The target is a DUF1795 domain-containing protein from an unclassified Nostoc: MNFKHLKQYRLLSSTAILVMGIATLTSLSFLRISQANQANPASTSGVNNQAVYTDRYGFKFSYSPTQFVVVSQSPQSGDTSAVGWIAIWTKQDYQKISGVYEGDYPPNVTISVHRNPQQLSLQKWIQQKDWIVDAKNFQQRTIGGHKGLFFTYRGLYEHENIIFKNPRDNNMILISFAKTNYDTSNDVVYRKAFNEAINSLKLANVAQRRSL

The starting design is a 63-residue minibinder: MILTDAEVSRLFVPILRDYLKDRDAGRLDAAVREEFRSAARELKRRAGNRRARNTVQRLIEEI

This is the structural model for those sequences.
């Protein structure tokens, strides 16, 4: 038997789970910490049917404020390059996460901002991230004059994603839709938010910087 | 022990990565598939989130 090839599968044995469970108890619900660090609500400049969220990292997007809540919070990744984290929740799901309840947190839409100090291309940046598993279905897309890369990956949920490099600062802007693939009503609603954010995305450009 | 979504994700991602590495290397056999299913079932048993449990179950059925 070759012990050098023991799989991560053995981490879920009863003994391994007890050890991991003990270590995990000190890292209780990230949503409780997020509730304590709630960011300011997005701009309400869109009257009656659309609101605009403007991010300090040089992008903005539209959403339907009658259906969704946009929350800026501390990055929720062990990836130290992460500097910004925006979650888009339905109002109903936001009530669940804003309470003291634990349990049934639905997958949603997120927008994360990552530094890119090595000035990697979109695809090379994706490939170096160990939390991006089985990245595939790469498609170049241009949205509002900005070149992005659509792709899928797997974590706990399947993710549909588009990533942009912000020309202003080289930061990566990753828009991600975590889907259930079985709860059709959930996935339809959040796909609407995902598509709306992508299709309305505006990045700051060099000409705007000069006018300040 | 009941796990949050973040805890489930942190445990599952390395297991999925190792399974997919075996797939890409052409090393998937019945034993490897069953080891993955066994690990995924244990994770499902401990997940406190219904959507997480259902998502893991669908993957077990695909494998």
């Amino acid at each position: 038997m070759n012990f050098k090839h023991l799989k991560q599968y053995r981490l879920l044995s009863s003994t391994a789970i007890l050890v991991m469970g003990i270590a995990t108890l000190t890292s209780l619900s990230f949503l409780r910490i997020s509730q304590a660090n709630q960011a300011n609500p997005a701009s309400t400049s869109g009257v009656n049917n659309q609101a605009v969220y403007t991010d300090r990292y040089g992008f903005k997007f539209s959403y339907s404020p009658t259906q969704f809540v946009v929350v800026s919070q501390s990055p929720q990744s062990g990836d130290t390059s992460a500097v910004g984290w925006i979650a888009i929740w339905t109002k109903q799901d936001y009530q669940k996460i804003s309470g003291v309840y634990e349990g049934d947190y639905p997958p949603n839409v997120t927008i994360s901002v990552h530094r890119n100090p090595q000035q990697l291309s979109l695809q090379k940046w994706i490939q170096q991230k160990d939390w991006i598993v089985d990245a595939k279905n790469f498609q170049q897309r241009t949205i509002g004059g900005h070149k992005g890369l659509f792709f899928t990956y797997r974590g706990l949920y399947e993710h549909e994603n588009i990533i942009f490099k912000n020309p202003r600062d080289n930061n990566m802007i990753l828009i991600s839709f975590a889907k259930t693939n079985y709860d059709t009503s959930n996935d339809v609603v959040y796909r609407k938010a995902f598509n709306e954010a992508i299709n309305s995305l505006k990045l700051a450009n060099v000409a705007q910087r000069r006018s300040l | 022990m009941i796990l949050t979504d973040a805890e489930v994700s942190r445990l599952f991602v390395p297991i999925l990565r190792d399974y997919l590495k075996d797939r890409d290397a052409g090393r998937l056999d019945a034993a490897v598939r069953e080891e993955f299913r066994s690990a995924a079932r244990e994770l499902k048993r401990r997940a406190g989130n219904r959507r997480a449990r259902n998502t893991v179950q669908r993957l077990i059925e695909e494998i």

The site spans target strand residues R154 and Y157 and loop residues including D104, P106, D130, V133, L156 and Y182. Helices 1 and 3 of the binder make most of the starting contacts. All structures and changes in binding here are computed, and none has been confirmed by measurement. Every mutation is in the binder, and each variant is compared with the reference, the best design so far.

Binder E62, in helix 3, forms a salt bridge with target R154. How does E62L rate as a change to binding?

Result: Harmful, most likely. The predicted binding is weaker, and the variant cannot be placed reliably on the target. Leucine has no charge to pair with arginine, so the lost salt bridge is a plausible cause.

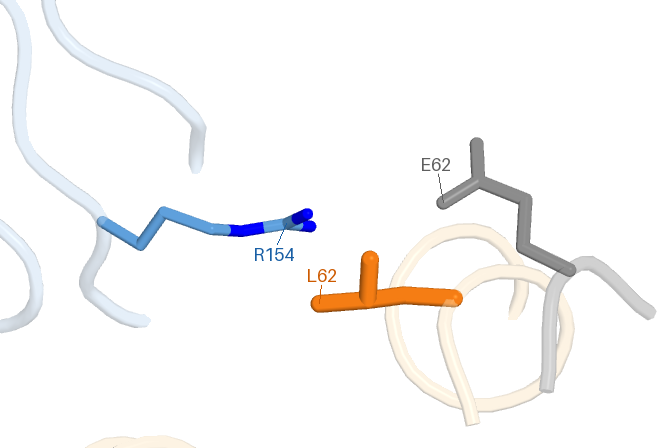
E62L beside target R154, with the old side chain gray, the new one orange and target residues blue, as in every close-up. These views use one predicted model apiece and draw its polar contacts as dashes; the text counts only contacts that most of the models share.

Binder L11, in helix 1, rests against target M20. Is the predicted effect of L11Y on affinity positive, negative or null?

Result: Negative. No dependable binding mode emerges. A bulky ring with a polar tip may fit poorly where leucine meets methionine, though there are no new contacts to check this against.

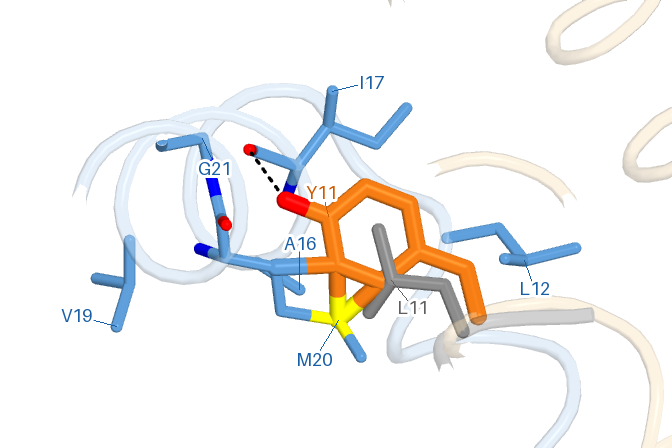
L11Y near target A16, I17, V19 and M20.

Binder R17, in helix 1, hydrogen bonds to the backbone of target D130 and lies against V133. Does R17Y reduce predicted binding?

Result: Yes, it reduces it, and the binder's position becomes uncertain. Arginine's long, flexible side chain is well suited to reaching a backbone carbonyl, and a rigid tyrosine probably cannot do the same job.

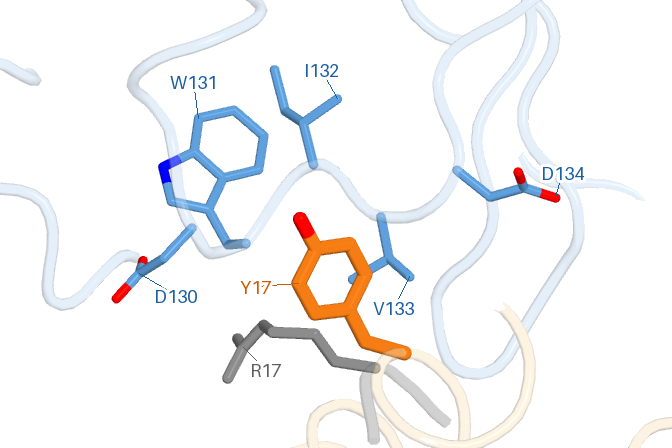
R17Y with target D130, W131, V133 and D134.

In helix 1, binder D5 hydrogen bonds to target Y157, while A6 has no lasting contact. In helix 2, A39 touches target Y9. Would you expect D5E/A6R/A39K to favor binding?

Result: Yes, it is predicted to be favorable, and this variant becomes the reference. The longer E5 keeps the bond to target Y157 and packs against that ring and P106. R6 bonds to the backbone of target M20 and touches M20, A23 and T24, while K39 makes no consistent contact.

As the binder shifts, its R51 and T55 gain hydrogen bonds to target Y182, and T55 meets L156. Binder N49 loses its bond to target Y105, and R51 its salt bridge to D183. Longer reach from helix 1 may help, but no single mutation can take the credit.

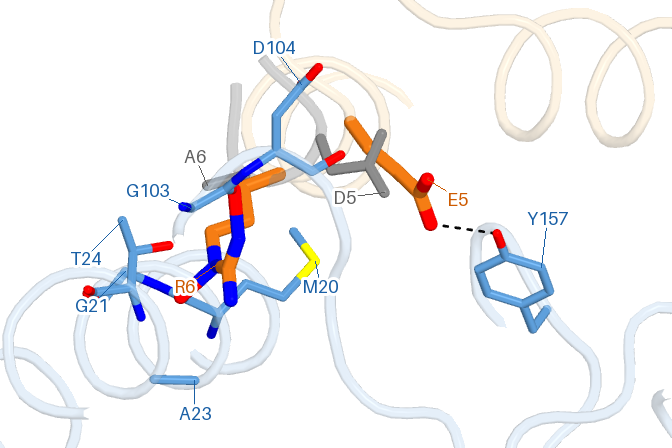
D5E and A6R with target M20, A23, T24 and Y157.

In this reference, binder L16 lies against target R154 and G155, R17 touches V133, and D18 has no regular partner. How would you rate L16A/R17Y/D18W, all in helix 1?

Result: Very harmful, most likely. Predicted binding falls sharply, with no trustworthy placement. R17Y has already fared badly alone, and alanine would remove much of L16's packing surface, but the share due to each mutation is unknown.

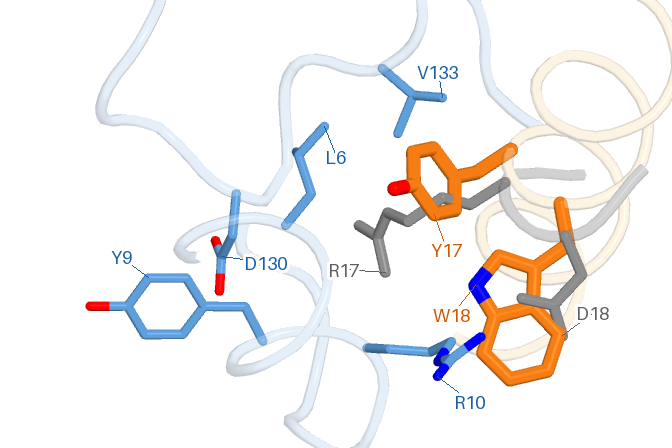
R17Y and D18W with target Y9, R10, D130 and V133.

Binder E5 packs against target P106 and Y157 and hydrogen bonds to the latter. Is the computed effect of E5V on affinity positive, negative or null?

Result: About null, so E5 stays. V5 only grazes target L156. In a shifted pose, binder R51 gains packing with target Y157 and Y182 and a salt bridge to D183, while binder T55 and R58 lose contacts with Y182. These exchanges may cancel, and E5's hydrogen bond appears dispensable.

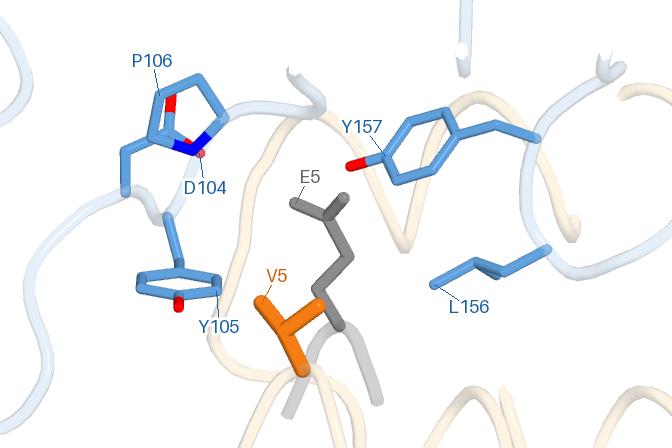
E5V among target P106, L156 and Y157.

Binder R6 contacts target M20, A23 and T24. In helix 3, R58 leans on target Y182, and L59 brushes R154 and L156. Does R6Q/R58K/L59A reduce modelled binding?

Result: Yes, it does. The binder moves, leaving Q6 against target P106, K58 against N181 and Y182, and A59 without a stable contact. The loss of R6's contacts or of L59's hydrophobic bulk could be responsible, but this variant cannot separate them.

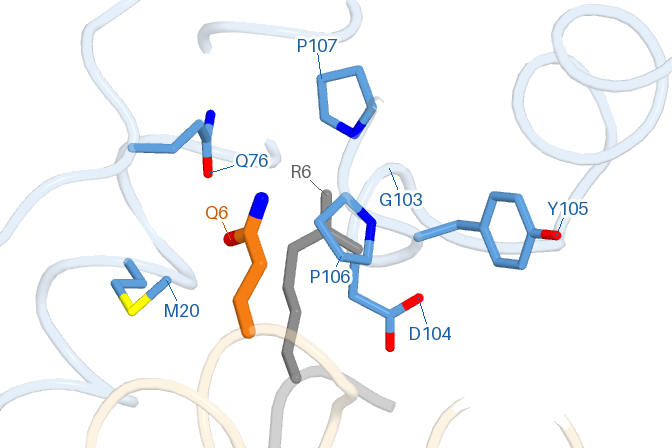
R6Q with target M20, D104, Y105 and P106.

Consider binder E5 again, with its packing on target P106 and Y157 and its bond to Y157. Is E5H a favorable change for predicted binding?

Result: Neutral, neither favorable nor harmful, and the reference stands. Histidine keeps those contacts, and adds packing and a hydrogen bond from its own backbone to target D104. The accompanying shift takes binder V8 off target L156, perhaps offsetting the gain. Position 5 does not seem to need a negative charge.

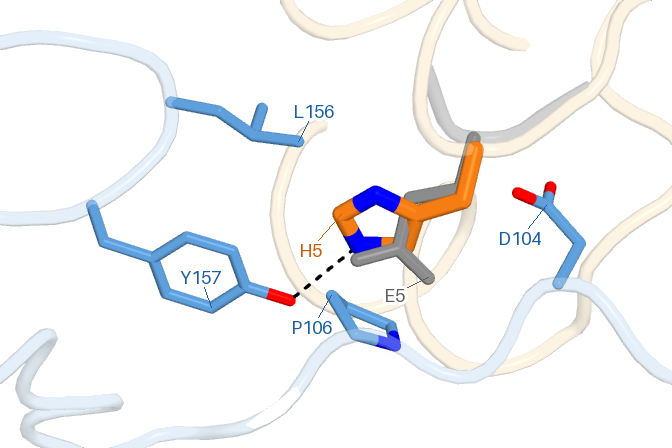
E5H beside target D104, P106, L156 and Y157.

Binder K21, in helix 1, has no persistent contact with the target. How does K21P rate?

Result: Harmful to binding, the prediction suggests. P21 makes no lasting contact either, so direct contacts do not explain the result. Proline lacks the amide hydrogen that a helix uses, and it may distort helix 1, which would fit the altered pose.

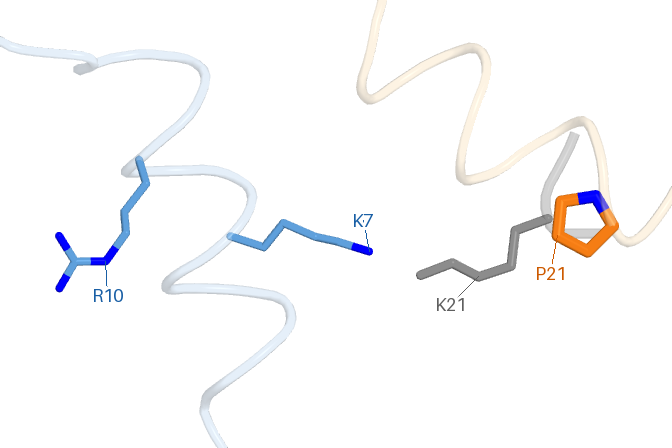
K21P with target K7 and R10.

Binder F12, in helix 1, covers target G155 and L156. Is the expected effect of F12S on affinity positive, negative or null?

Result: Negative. Serine only skims those two residues, and the binder shifts, losing the bond from its T55 to target Y182. Glycine leaves the backbone exposed and leucine offers a nonpolar surface, so this patch probably prefers a broad hydrophobic ring to a small polar group.

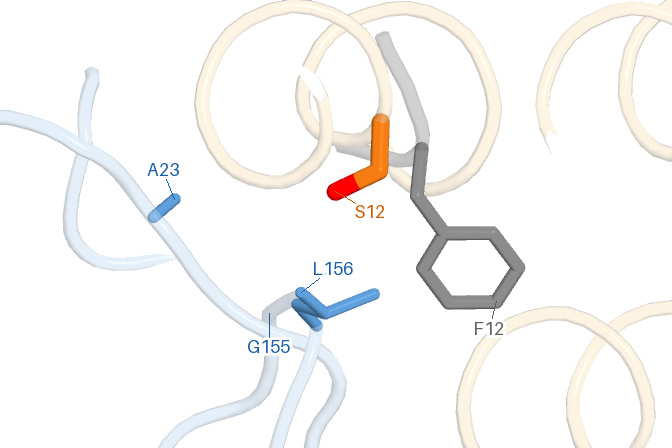
F12S beside target G155 and L156.

Binder E5 contacts target P106 and Y157, and R6 contacts M20, A23 and T24. In helix 3, N54 sits against target Y182. Does E5L/R6V/N54V reduce predicted binding?

Result: No, binding is expected to hold, and the reference is unchanged. L5 meets target Y105, V6 has no firm contact, and V54 stays on Y182. The binder resettles so that its N49 bonds to the backbone of target Y105, R50 forms a salt bridge with D104, and R51 packs against D104. These gains may compensate, and R6 is apparently replaceable in this combination.

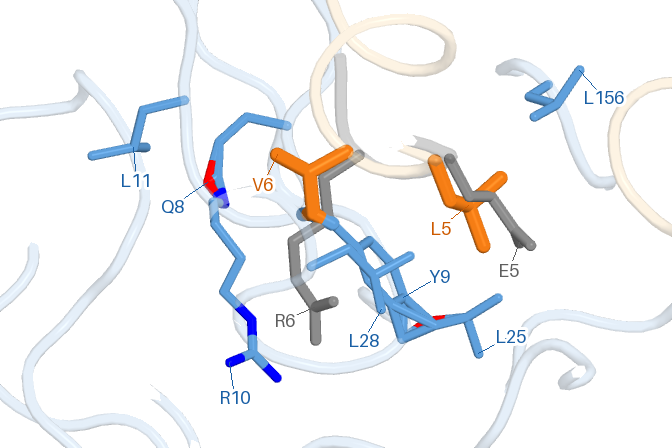
E5L and R6V with target Y9, L25, L28 and L156.

Binder P14 lies within helix 1 and makes no sustained contact with the target. Could you say whether P14Q favors binding?

Result: Yes, it is computed to be favorable, and it is carried forward. Q14 also has no regular partner, but the pose adjusts and binder R51 gains packing with target Y157 and T180. The benefit is presumably indirect: glutamine may make helix 1 more regular, which agrees with the cost of a proline at position 21.

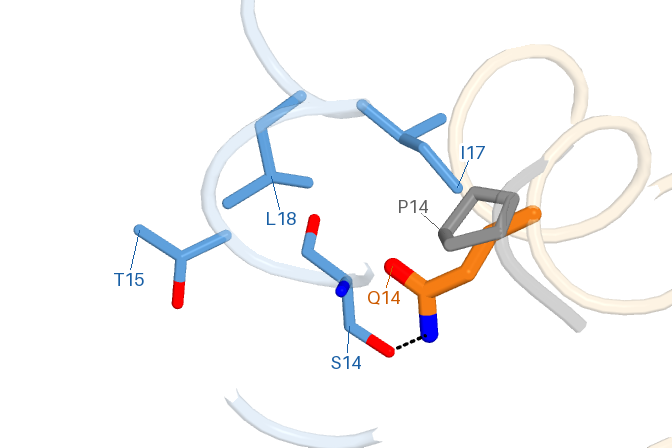
P14Q near target S14, T15, I17 and L18.

Binder T55, in helix 3, now rests on target L156. How would you rate T55S?

Result: Beneficial for binding, most likely, and this prediction makes it the new reference. S55 hydrogen bonds to the backbone of target L156 and packs against L156 and Y157. With the shift, binder R51 gains a hydrogen bond to target Y157. Removing threonine's methyl group may let the hydroxyl approach the backbone more closely.

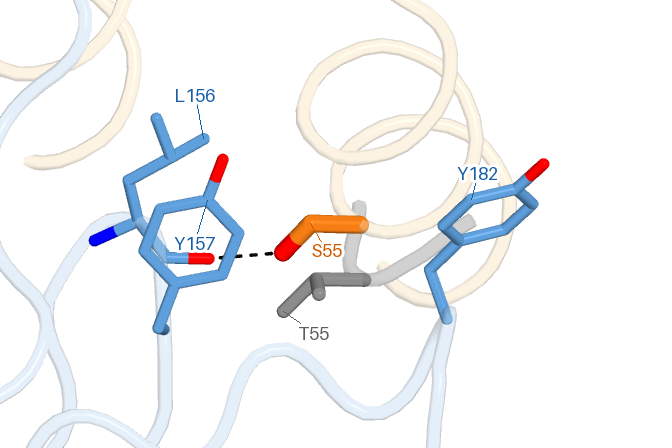
T55S with target L156, Y157 and Y182.

Binder E5 now contacts target P106, L156 and Y157, and F12 covers G155 and L156. In helix 3, R50 packs against and bonds to target Y182. Is the predicted effect of E5D/F12A/R50E on affinity positive, negative or null?

Result: Strongly negative. D5 touches only target D104, A12 keeps only L156, and E50 loses steady contact. The binder shifts, and its S55 loses the bond to target L156 and R51 leaves T180, although R51 and R58 gain bonds to Y182 and N181, respectively. Shrinking F12 probably contributes, given F12S, but the other mutations may too.

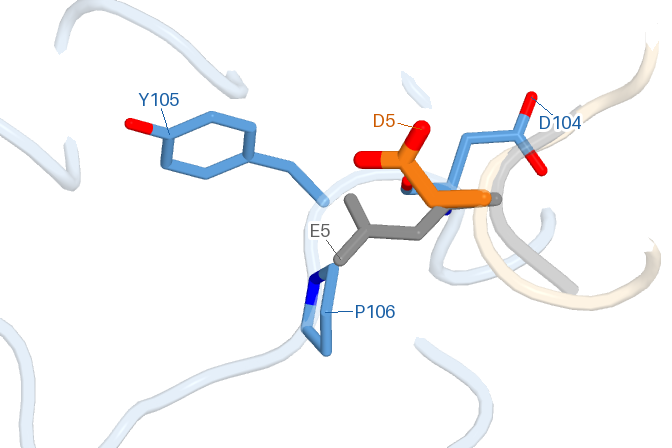
E5D near target D104, Y105 and P106.

Binder S55 bonds to the backbone of target L156 and nestles against L156 and Y157. Does S55D reduce computed binding?

Result: Yes, it reduces it. D55 keeps the packing but bonds to the backbone of target Y157 instead. As the pose changes, binder R51 trades its bond with target Y157 for one with Y105. A charged group is probably costly in this snug spot, where even neutral threonine does less well than serine.

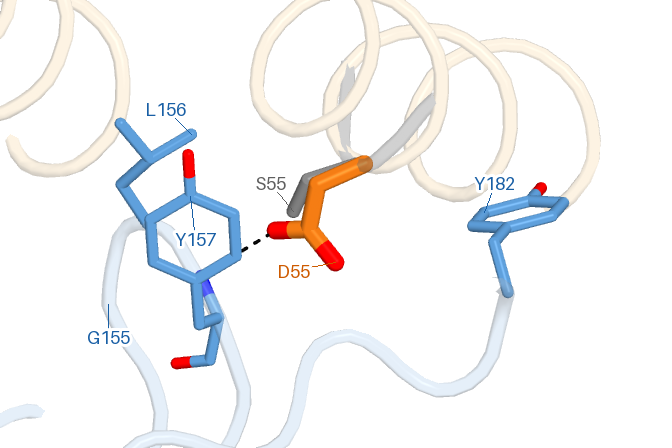
S55D among target G155, L156, Y157 and Y182.

Binder E5 contacts target P106, L156 and Y157, and R50 bonds to Y182. In helix 3, A52 lightly touches target L156 and Y157. Is E5R/R50D/A52I expected to favor binding?

Result: No, it is predicted to be unfavorable. R5 moves to target D104, D50 has no stable partner, and I52 packs against D104 and L156. Binder L11, N49 and R51 pick up contacts in the new pose, but R51 leaves target Y157 and T180. Isoleucine may crowd helix 3, or the acid at position 50 may be the problem; neither is tested alone.

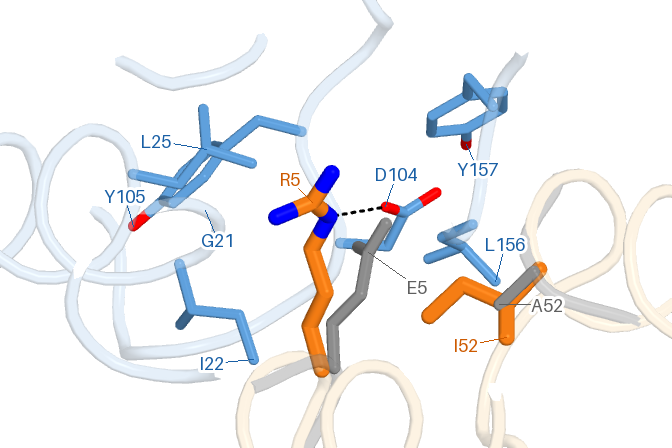
E5R and A52I with target D104, Y105, L156 and Y157.

The best design overall carries D5E/A6R/P14Q/A39K/T55S: MILTEREVSRLFVQILRDYLKDRDAGRLDAAVREEFRSKARELKRRAGNRRARNSVQRLIEEI

Its predicted binding is far better than that of the starting design, and its interface is modelled with confidence. Here binder R6 forms a salt bridge with target D104, while binder R51 hydrogen bonds to target N108, Y157 and the backbone of P106.

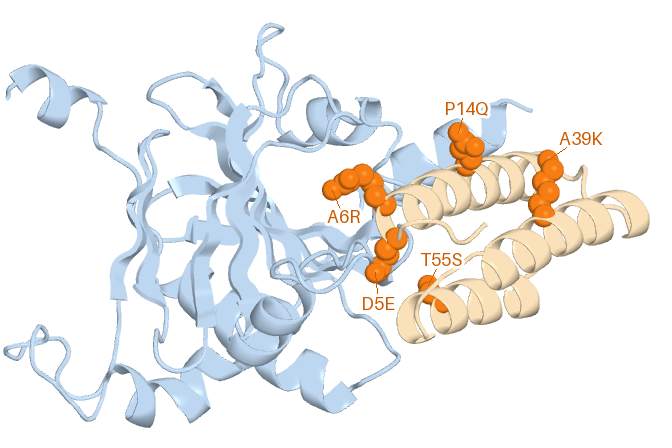
The final complex, with the target pale blue, the binder pale orange and side chains that differ from the start as orange spheres.

The predictions favor a binder that surrounds target G155, L156 and Y157. That calls for a large hydrophobic side chain at binder position 12, flanked by V8 and L16, and a small neutral hydroxyl at 55 to bond with the target backbone. At the edges, they favor arginine at 17 for target D130 and an acid at 62 for target R154. Binder R51's packing against target Y157 and T180 accompanies the better designs, though R51 itself is never mutated. Position 5 is tolerant, accepting glutamate, valine or histidine.

The same predictions argue against proline within helix 1, tyrosine at 11 or 17, a small residue at 12 and aspartate at 55. Acids at 50 also appear in poorer variants, but only alongside other mutations.